Changing a minibinder against a fungal epoxide hydrolase

Target epoxide hydrolase: MSQYKAVVFDIGGVVAQSPLAGIAKYEKKHGIPVKYIDANIAARNDSGGAFQRMERGELHPPKFYAIFGAELSEPGNIEVYKKYLKLKGRPIPDLPKEGYKIDGEELFHMMMGEAKNLDPLVVNAIKKLNASGKFKVAALTNNYQPAEGADKDESILSSDSHSPQAVNLRELFHEFVESSKTGMRKPNPKIYQHTCDLIGVKLEESIFLDDIGTNLKAAKKLGMATIQVNIGESRKAIQQLEKLTGLSLIDDSKL

Starting 85-residue minibinder: GIDDLVRRLERSMPPELRRKFKKFVRDFDGLFVKYQDEEDSEDDDEEKRQRKRAEKLRALILDFLEEEGKEDPEARRLYERLARQ

The two are predicted to dock like this:
């Protein structure tokens, strides 16, 4: 008998494709160095960066777009990128003093456009967990909420999406926890506890799947079991979930 | 350890250099968490994590002081003192 009573899934990069691939595509399209944008978002983590504020529901598209773009366009971001390179032990190339002009709306749309399709292996595993009757299944996603009256937004990661895929996705879960609606985002310990409270389980009784290492470390520190989902390796992640749950979660016909 | 060094350096810096240094440390912490802590699959050992952080932050503090020391005599003085250790 598994000691676990719940499975908590991230959405982007786990059930759906990761929006992070859109950053790399934007960088390539605009001649911006690899990881330049990602590093500048990361360095602003708990200091109130626009992306983090949006995920906490403190800032909404469309107002978010201009603020996000302006923030990423600041000349001082060059120094942040140099620190990233030094941290990784990589040489410093010639970089423009003024930084790069970054269009926050285009960037954001490229990011959210990556999350178009659900991973059928993960969806099937969730359906099997539900069919077993043995587990509570929840989503815990860092997402966003468009402002009231904004243009219709059908992204899977939008809290307001009514697309058939978004509706079907939400129906898979006993609870669907969204950073944009709670005022908290991963890796804040409170959102993990909130999720477990909603589904009526202890943190130690829960298995958490995410693609982002800092989110997994926060969950592990709280006593949750963790499974990292690497790009293109969802099968390996589901096999780990099979071991922890004691259930067959993969169809044999897909050998 | 490294946190004591950071506090000592901050206290000895004039206000403009101190503001730059505080931003430098905050940027480092955000980047370290994202790109070193996240990528270390064997990082269950908090002591090892803290040693790695200390090593990298100390090296980057020396780089920061050397660069600022090109135009700021106090940064130059701090660089020369720290580099001897």
């Amino acid at each position: 008998m598994s000691q676990y009573k719940a499975v908590v899934f991230d959405i982007g990069g786990v059930v759906a494709q990761s929006p992070l691939a859109g950053i790399a595509k934007y960088e390539k399209k605009h001649g911006i160095p690899v990881k330049y944008i990602d590093a500048n978002i990361a360095a602003r983590n708990d200091s109130g960066g626009a992306f983090q504020r949006m995920e906490r529901g403190e800032l909404h598209p469309p107002k978010f777009y201009a603020i996000f773009g302006a923030e990423l366009s600041e000349p001082g971001n060059i120094e942040v990128y140099k620190k990233y390179l030094k941290l990784k032990g990589r040489p410093i190339p010639d970089l423009p003093k003024e930084g790069y002009k970054i269009d926050g709306e285009e960037l954001f749309h490229m990011m959210m456009g990556e999350a178009k399709n659900l991973d059928p292996l993960v969806v099937n595993a969730i359906k099997k967990l539900n069919a077993s009757g043995k587990f509570k299944v929840a989503a815990l996603t860092n997402n966003y909420q468009p402002a009231e009256g904004a243009d219709k937004d059908e992204s899977i990661l939008s809290s307001d999406s009514h697309s058939p895929q978004a509706v079907n996705l939400r129906e898979l879960f006993h609870e669907f926890v969204e950073s944009s609606k709670t005022g908290m985002r991963k890796p804040n310990p409170k959102i993990y506890q909130h999720t477990c409270d909603l589904i009526g389980v202890k943190l130690e009784e829960s298995i958490f799947l995410d693609d982002i290492g800092t989110n997994l470390k926060a969950a592990k520190k709280l006593g949750m079991a963790t499974i990292q989902v690497n790009i293109g390796e969802s099968r390996k992640a589901i096999q780990q979930l099979e071991k922890l749950t004691g259930l067959s979660l993969i169809d044999d016909s897909k050998l | 350890g490294i946190d004591d060094l950071v506090r000592r350096l901050e206290r000895s810096m004039p206000p403009e250099l101190r503001r730059k240094f505080k931003k430098f440390v905050r940027d480092f912490d955000g980047l370290f968490v994202k790109y070193q802590d996240e990528e270390d699959s064997e990082d269950d050992d908090e002591e090892k994590r803290q040693r790695k952080r200390a090593e990298k932050l100390r090296a980057l503090i020396l780089d920061f002081l050397e660069e600022e020391g090109k135009e700021d005599p106090e940064a130059r003085r701090l660089y020369e003192r720290l580099a001897r250790q």

The target site is mostly helical, with a nonpolar patch (Ala39, Ala42, Ala43, Tyr84, Leu87) among lysines such as Lys83, Lys86, Lys88 and Lys217. The binder meets it with its second and third helices. All structures and effects described here are computed predictions, not measurements. Each mutant is made from, and compared with, the working design, meaning the best so far.

1. What does K20R+K34R+D72N do? Binder Lys34 rests against target Ala42, while binder Lys20 and Asp72 make no lasting contact. Prediction: The mutant outperforms the starting design in silico, and all three changes are kept. Arg34 still meets target Ala42 and adds a salt bridge to target Asp38, despite the positive target Lys35 nearby. That bridge may explain the gain, but no change is tested alone.

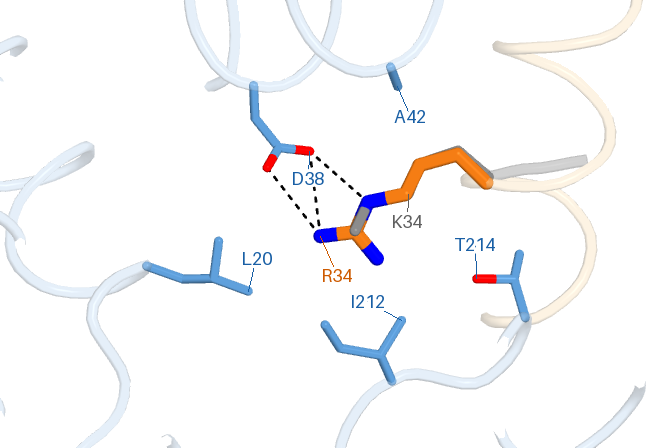
K34R, with the old side chain gray, the new one orange, and target residues including Asp38 and Ala42 blue. Throughout, dashed lines are the polar contacts of just the one model drawn; the description keeps to bonds found in a majority of the models.

2. How does D63Q fare, given binder Asp63's salt bridge to target Lys86? Prediction: It underperforms the working design in silico. Gln63 only grazes that lysine, suggesting that a neutral amide cannot replace the negative charge.

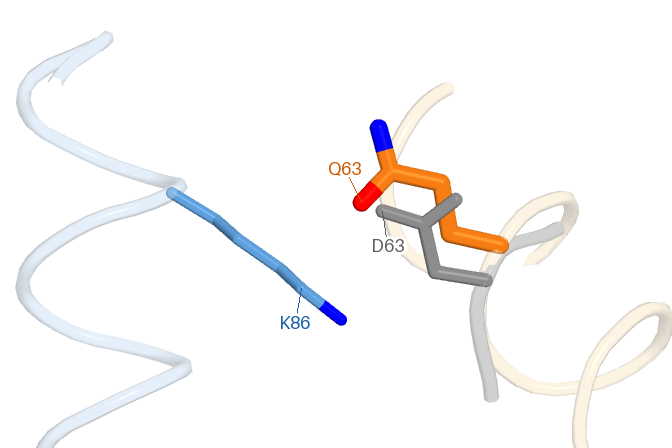
D63Q beside target Lys86.

3. What follows from D27L? Binder Asp27 touches target Ala43 and pairs with target Lys83. Prediction: In silico, this mutant underperforms. Leu27 lies against both residues but cannot form a salt bridge. A small polar side chain may suit this spot better than a greasy one.

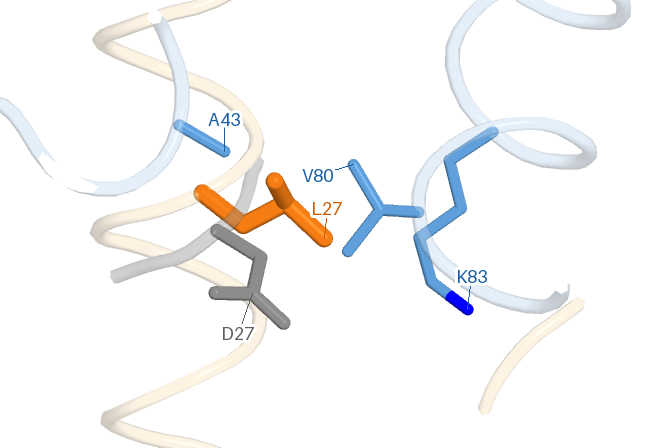
D27L with target Ala43, Val80 and Lys83.

4. What about F28V+L31Y+K56Y? Binder Leu31 nestles among target Ala39, Ala43, Lys83 and Tyr84. Binder Phe28 brushes target Leu87, while binder Lys56 leans on it and hydrogen-bonds to its backbone. Prediction: The mutant underperforms heavily in silico and has no reliable placement on the target. Tyrosine may be too large for position 31, though the other changes could also be responsible.

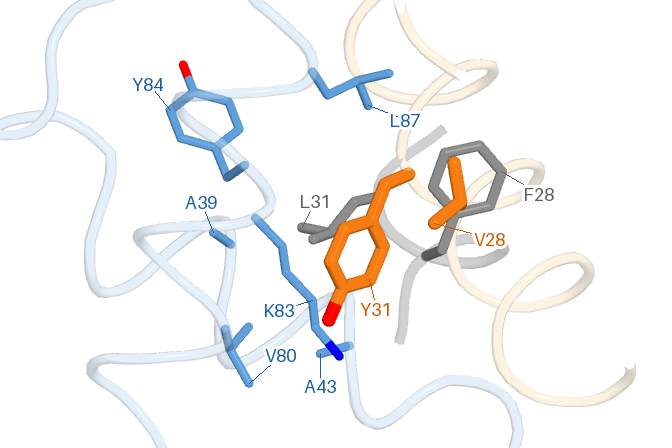
F28V+L31Y with target Ala39, Ala43, Lys83, Tyr84 and Leu87.

5. How does R26H+G30P+D37L compare? Binder Arg26 skims target Ala43, Asn45 and Ser47, binder Gly30 skims target Ala42 and Ala43, and binder Asp37 bridges to target Lys217. Prediction: It underperforms in silico by a wide margin, leaving the binding arrangement uncertain. Proline may disrupt the second helix, and leucine removes a charge, but these effects cannot be separated.

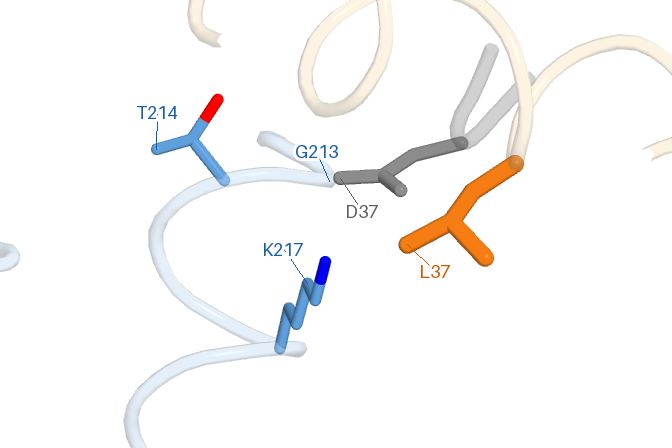
D37L with target Gly213, Thr214 and Lys217.

6. What happens with D27P, at the binder aspartate that meets target Ala43 and Lys83? Prediction: The mutant greatly underperforms in silico and cannot be placed with confidence. Proline lacks the backbone hydrogen-bond donor that a helix uses, which probably explains why it costs more than leucine here.

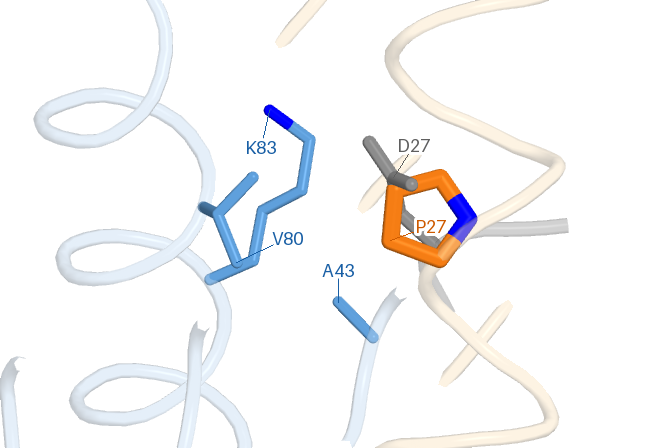
D27P with target Ala43, Val80 and Lys83.

7. Does E42L make a difference? Glu42, in a binder loop, lightly touches target Lys220. Prediction: The mutant roughly matches the working design in silico and is not kept. Leu42 hydrogen-bonds to that lysine through its own backbone, so the side chain may matter little.

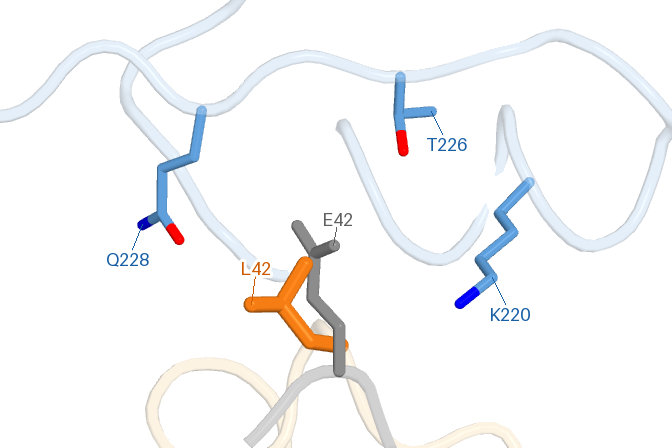
E42L with target Lys220, Thr226 and Gln228.

8. What is the effect of Y35M? Binder Tyr35 sits against target Ala39 and Tyr84, hydrogen-bonding to target Asp38 and the Ala39 backbone. Prediction: Performance in silico is about level, and tyrosine stays. Met35 contacts target Leu87 and Lys88 instead. Binder Phe28, Leu31 and Glu38 gain contacts, while binder Asp27 loses its salt bridge. The gains may offset the losses.

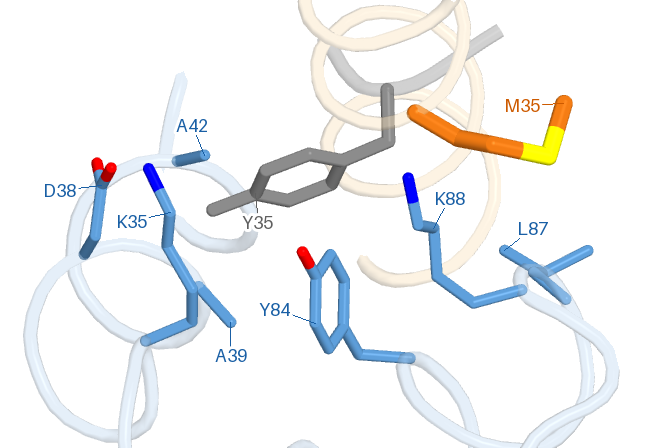
Y35M with target Asp38, Ala39, Tyr84, Leu87 and Lys88.

9. Where does L31W+R34H+D40Q lead? Binder Leu31 occupies the nonpolar patch, and binder Arg34 and Asp40 pair with target Asp38 and Lys217, respectively. Prediction: In silico it underperforms severely, and no dependable complex emerges. As with tyrosine, a large ring at position 31 may crowd the patch, but the accompanying changes again leave the cause open.

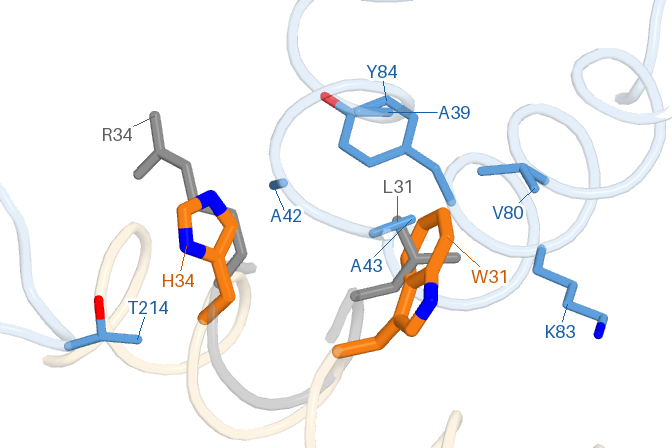
L31W+R34H with target Ala39, Ala42, Ala43, Lys83 and Tyr84.

10. What does D40P do, given binder Asp40's salt bridge to target Lys217? Prediction: The result is a near tie in silico, and the change is not adopted. Pro40 has no lasting target contact, so this loop's bridge appears dispensable.

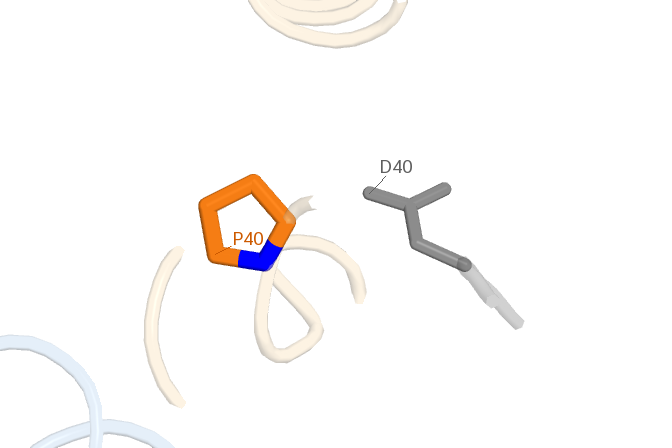
D40P, with the old binder laid onto the new pose and no target residue close enough to draw.

11. How about S41P, at a binder loop serine with no persistent target contact? Prediction: This mutant outperforms in silico and becomes the working design. Pro41 brushes target Lys217 and Gln228, and the backbone of binder Asp43 gains a hydrogen bond to that lysine. Proline may restrict the loop to a shape that suits the target.

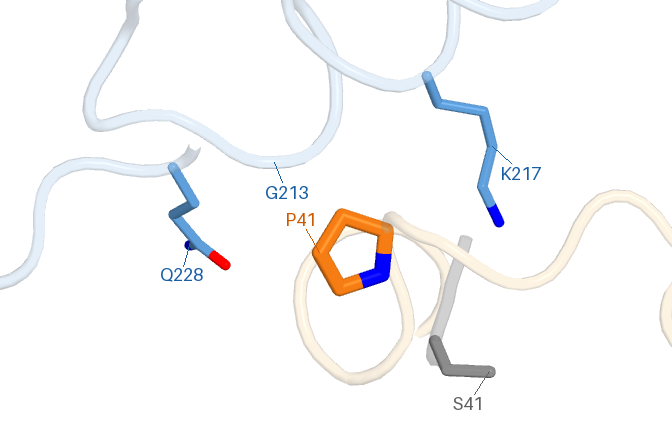
S41P near target Gly213, Lys217 and Gln228, with the old binder laid onto the new pose.

12. What comes of F32G, where binder Phe32 just reaches target Leu87? Prediction: It underperforms sharply in silico, with no trustworthy placement. So light a contact does not explain the drop. The ring may support the binder's own fold, and glycine tends to loosen helices.

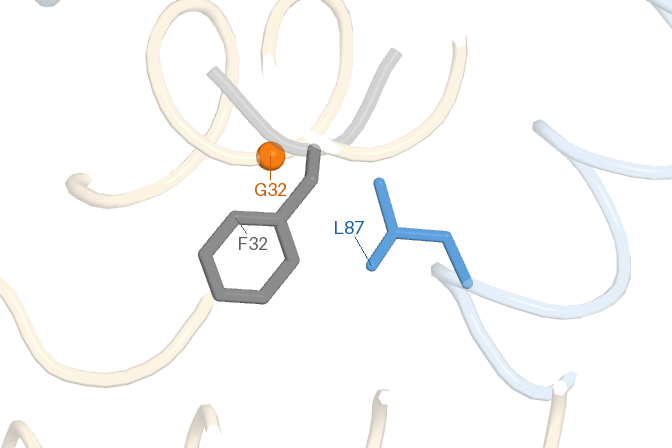
F32G beside target Leu87.

13. Does R49Y matter? Arg49, in the binder's third helix, has no regular partner on the target. Prediction: In silico the mutant outperforms, and the change is carried forward. Tyr49 also lacks a partner, so the effect is presumably indirect. Binder Tyr35 gains contact with target Leu87 and Lys88 but loses its hydrogen bond to target Asp38. Binder Asp37 gains one to target Thr214, and binder Asp27 loses its salt bridge.

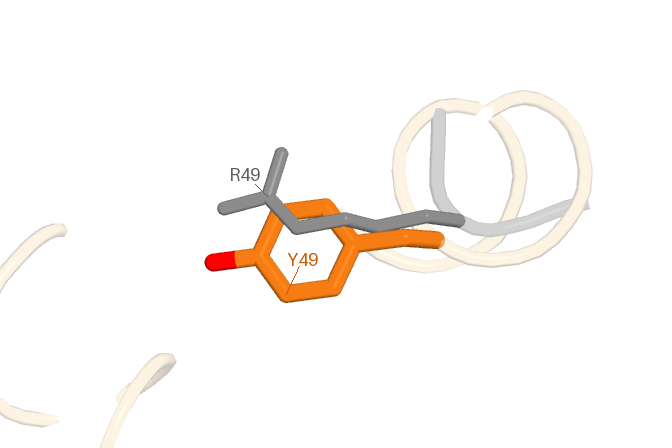
R49Y, with no target residue close enough to draw.

14. How does R26F+F32Y+E38D perform? Binder Arg26 skims target Ala43 and Ser47, and binder Phe32 skims target Leu87. Binder Glu38, though near target Asp38, bridges to target Lys35 and Lys88 and hydrogen-bonds to target Tyr84. Prediction: It underperforms by far in silico. Phe26 meets target Arg44 and Asn45, and Tyr32 still grazes target Leu87, but the binder's new Asp38 holds none of glutamate's contacts. Aspartate may be too short, although that change is not isolated.

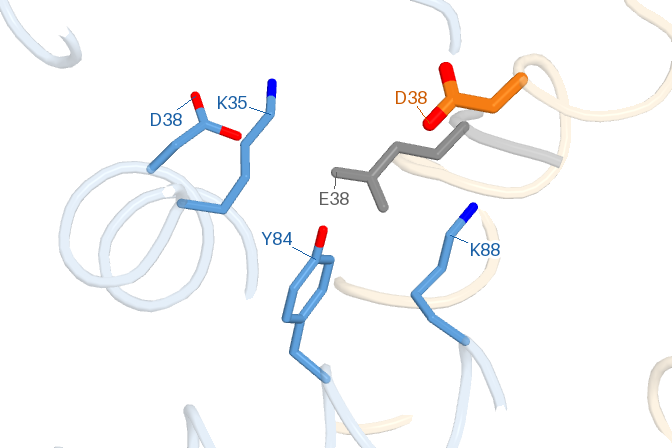
Binder change E38D with target Lys35, Asp38, Tyr84 and Lys88.

15. What results from D37Q? Binder Asp37 touches target Gly213, hydrogen-bonds to target Thr214 and pairs with target Lys217. Prediction: The mutant underperforms the working design in silico. Gln37 retains only the glycine contact, suggesting that a short, charged side chain is needed to engage the threonine and lysine together.

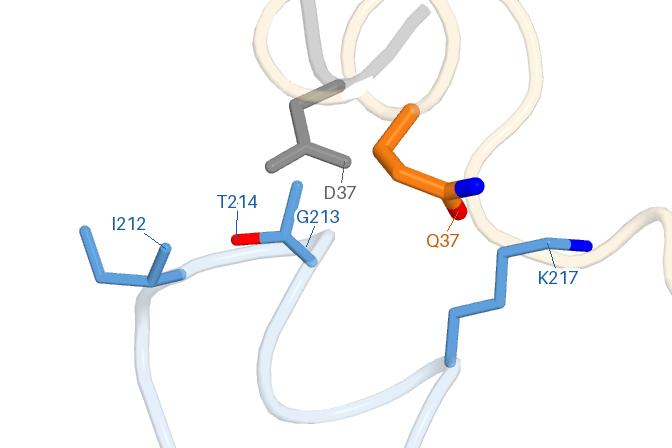
D37Q with target Gly213, Thr214 and Lys217.

16. What does E39Q bring, where binder Glu39 forms a salt bridge with target Lys88? Prediction: In silico, it underperforms. Gln39 makes no stable contact, and binder Tyr35 loses touch with target Leu87 and Lys88. Since glutamine and glutamate are similar in size, charge is the likely difference.

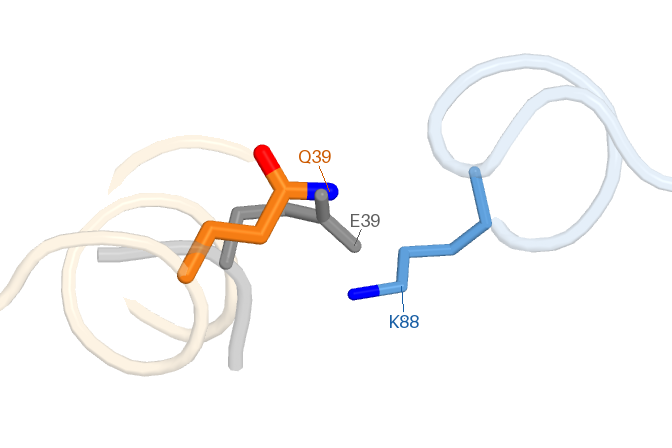
E39Q beside target Lys88.

The best design overall is mutant 13, which carries K20R+K34R+S41P+R49Y+D72N. It far outperforms the starting design in silico, and its interface is predicted with confidence.

Final sequence: GIDDLVRRLERSMPPELRRRFKKFVRDFDGLFVRYQDEEDPEDDDEEKYQRKRAEKLRALILDFLEEEGKENPEARRLYERLARQ

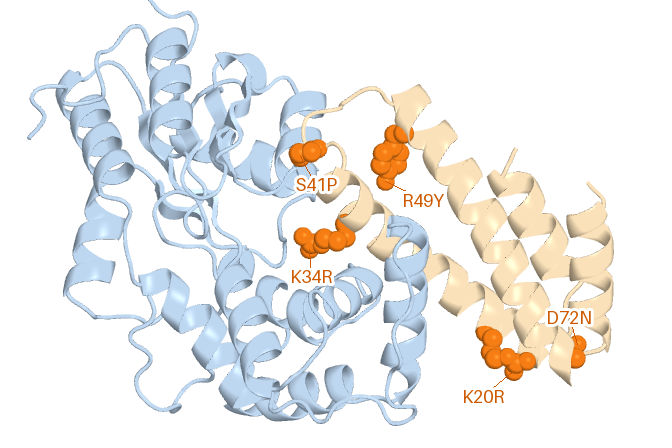
The final complex, with the target pale blue, the binder pale orange, and side chains that differ from the start as orange spheres.

What does this target want from a binder? The predictions favor a nonpolar center bordered by acidic side chains. Binder Leu31 fits among target Ala39, Ala43, Val80, Lys83 and Tyr84, with binder Phe24, Tyr35 and Leu60 covering nearby surface. Methionine serves about as well at position 35. Around this center, the favored pairs are binder Asp37 with target Thr214 and Lys217, binder Glu39 with target Lys88, and binder Asp63 with target Lys86. Binder Arg34 and Glu38 also look useful, though the evidence comes from combined changes. Aspartate is preferred to leucine at binder position 27, even though its salt bridge comes and goes, and binder Pro41 and Tyr49 appear to help through shape.

The predictions argue against neutral amides at binder positions 37, 39 and 63, proline within the second helix, and glycine in place of Phe32. With less certainty, they also disfavor large rings at position 31 and a shorter acid at position 38.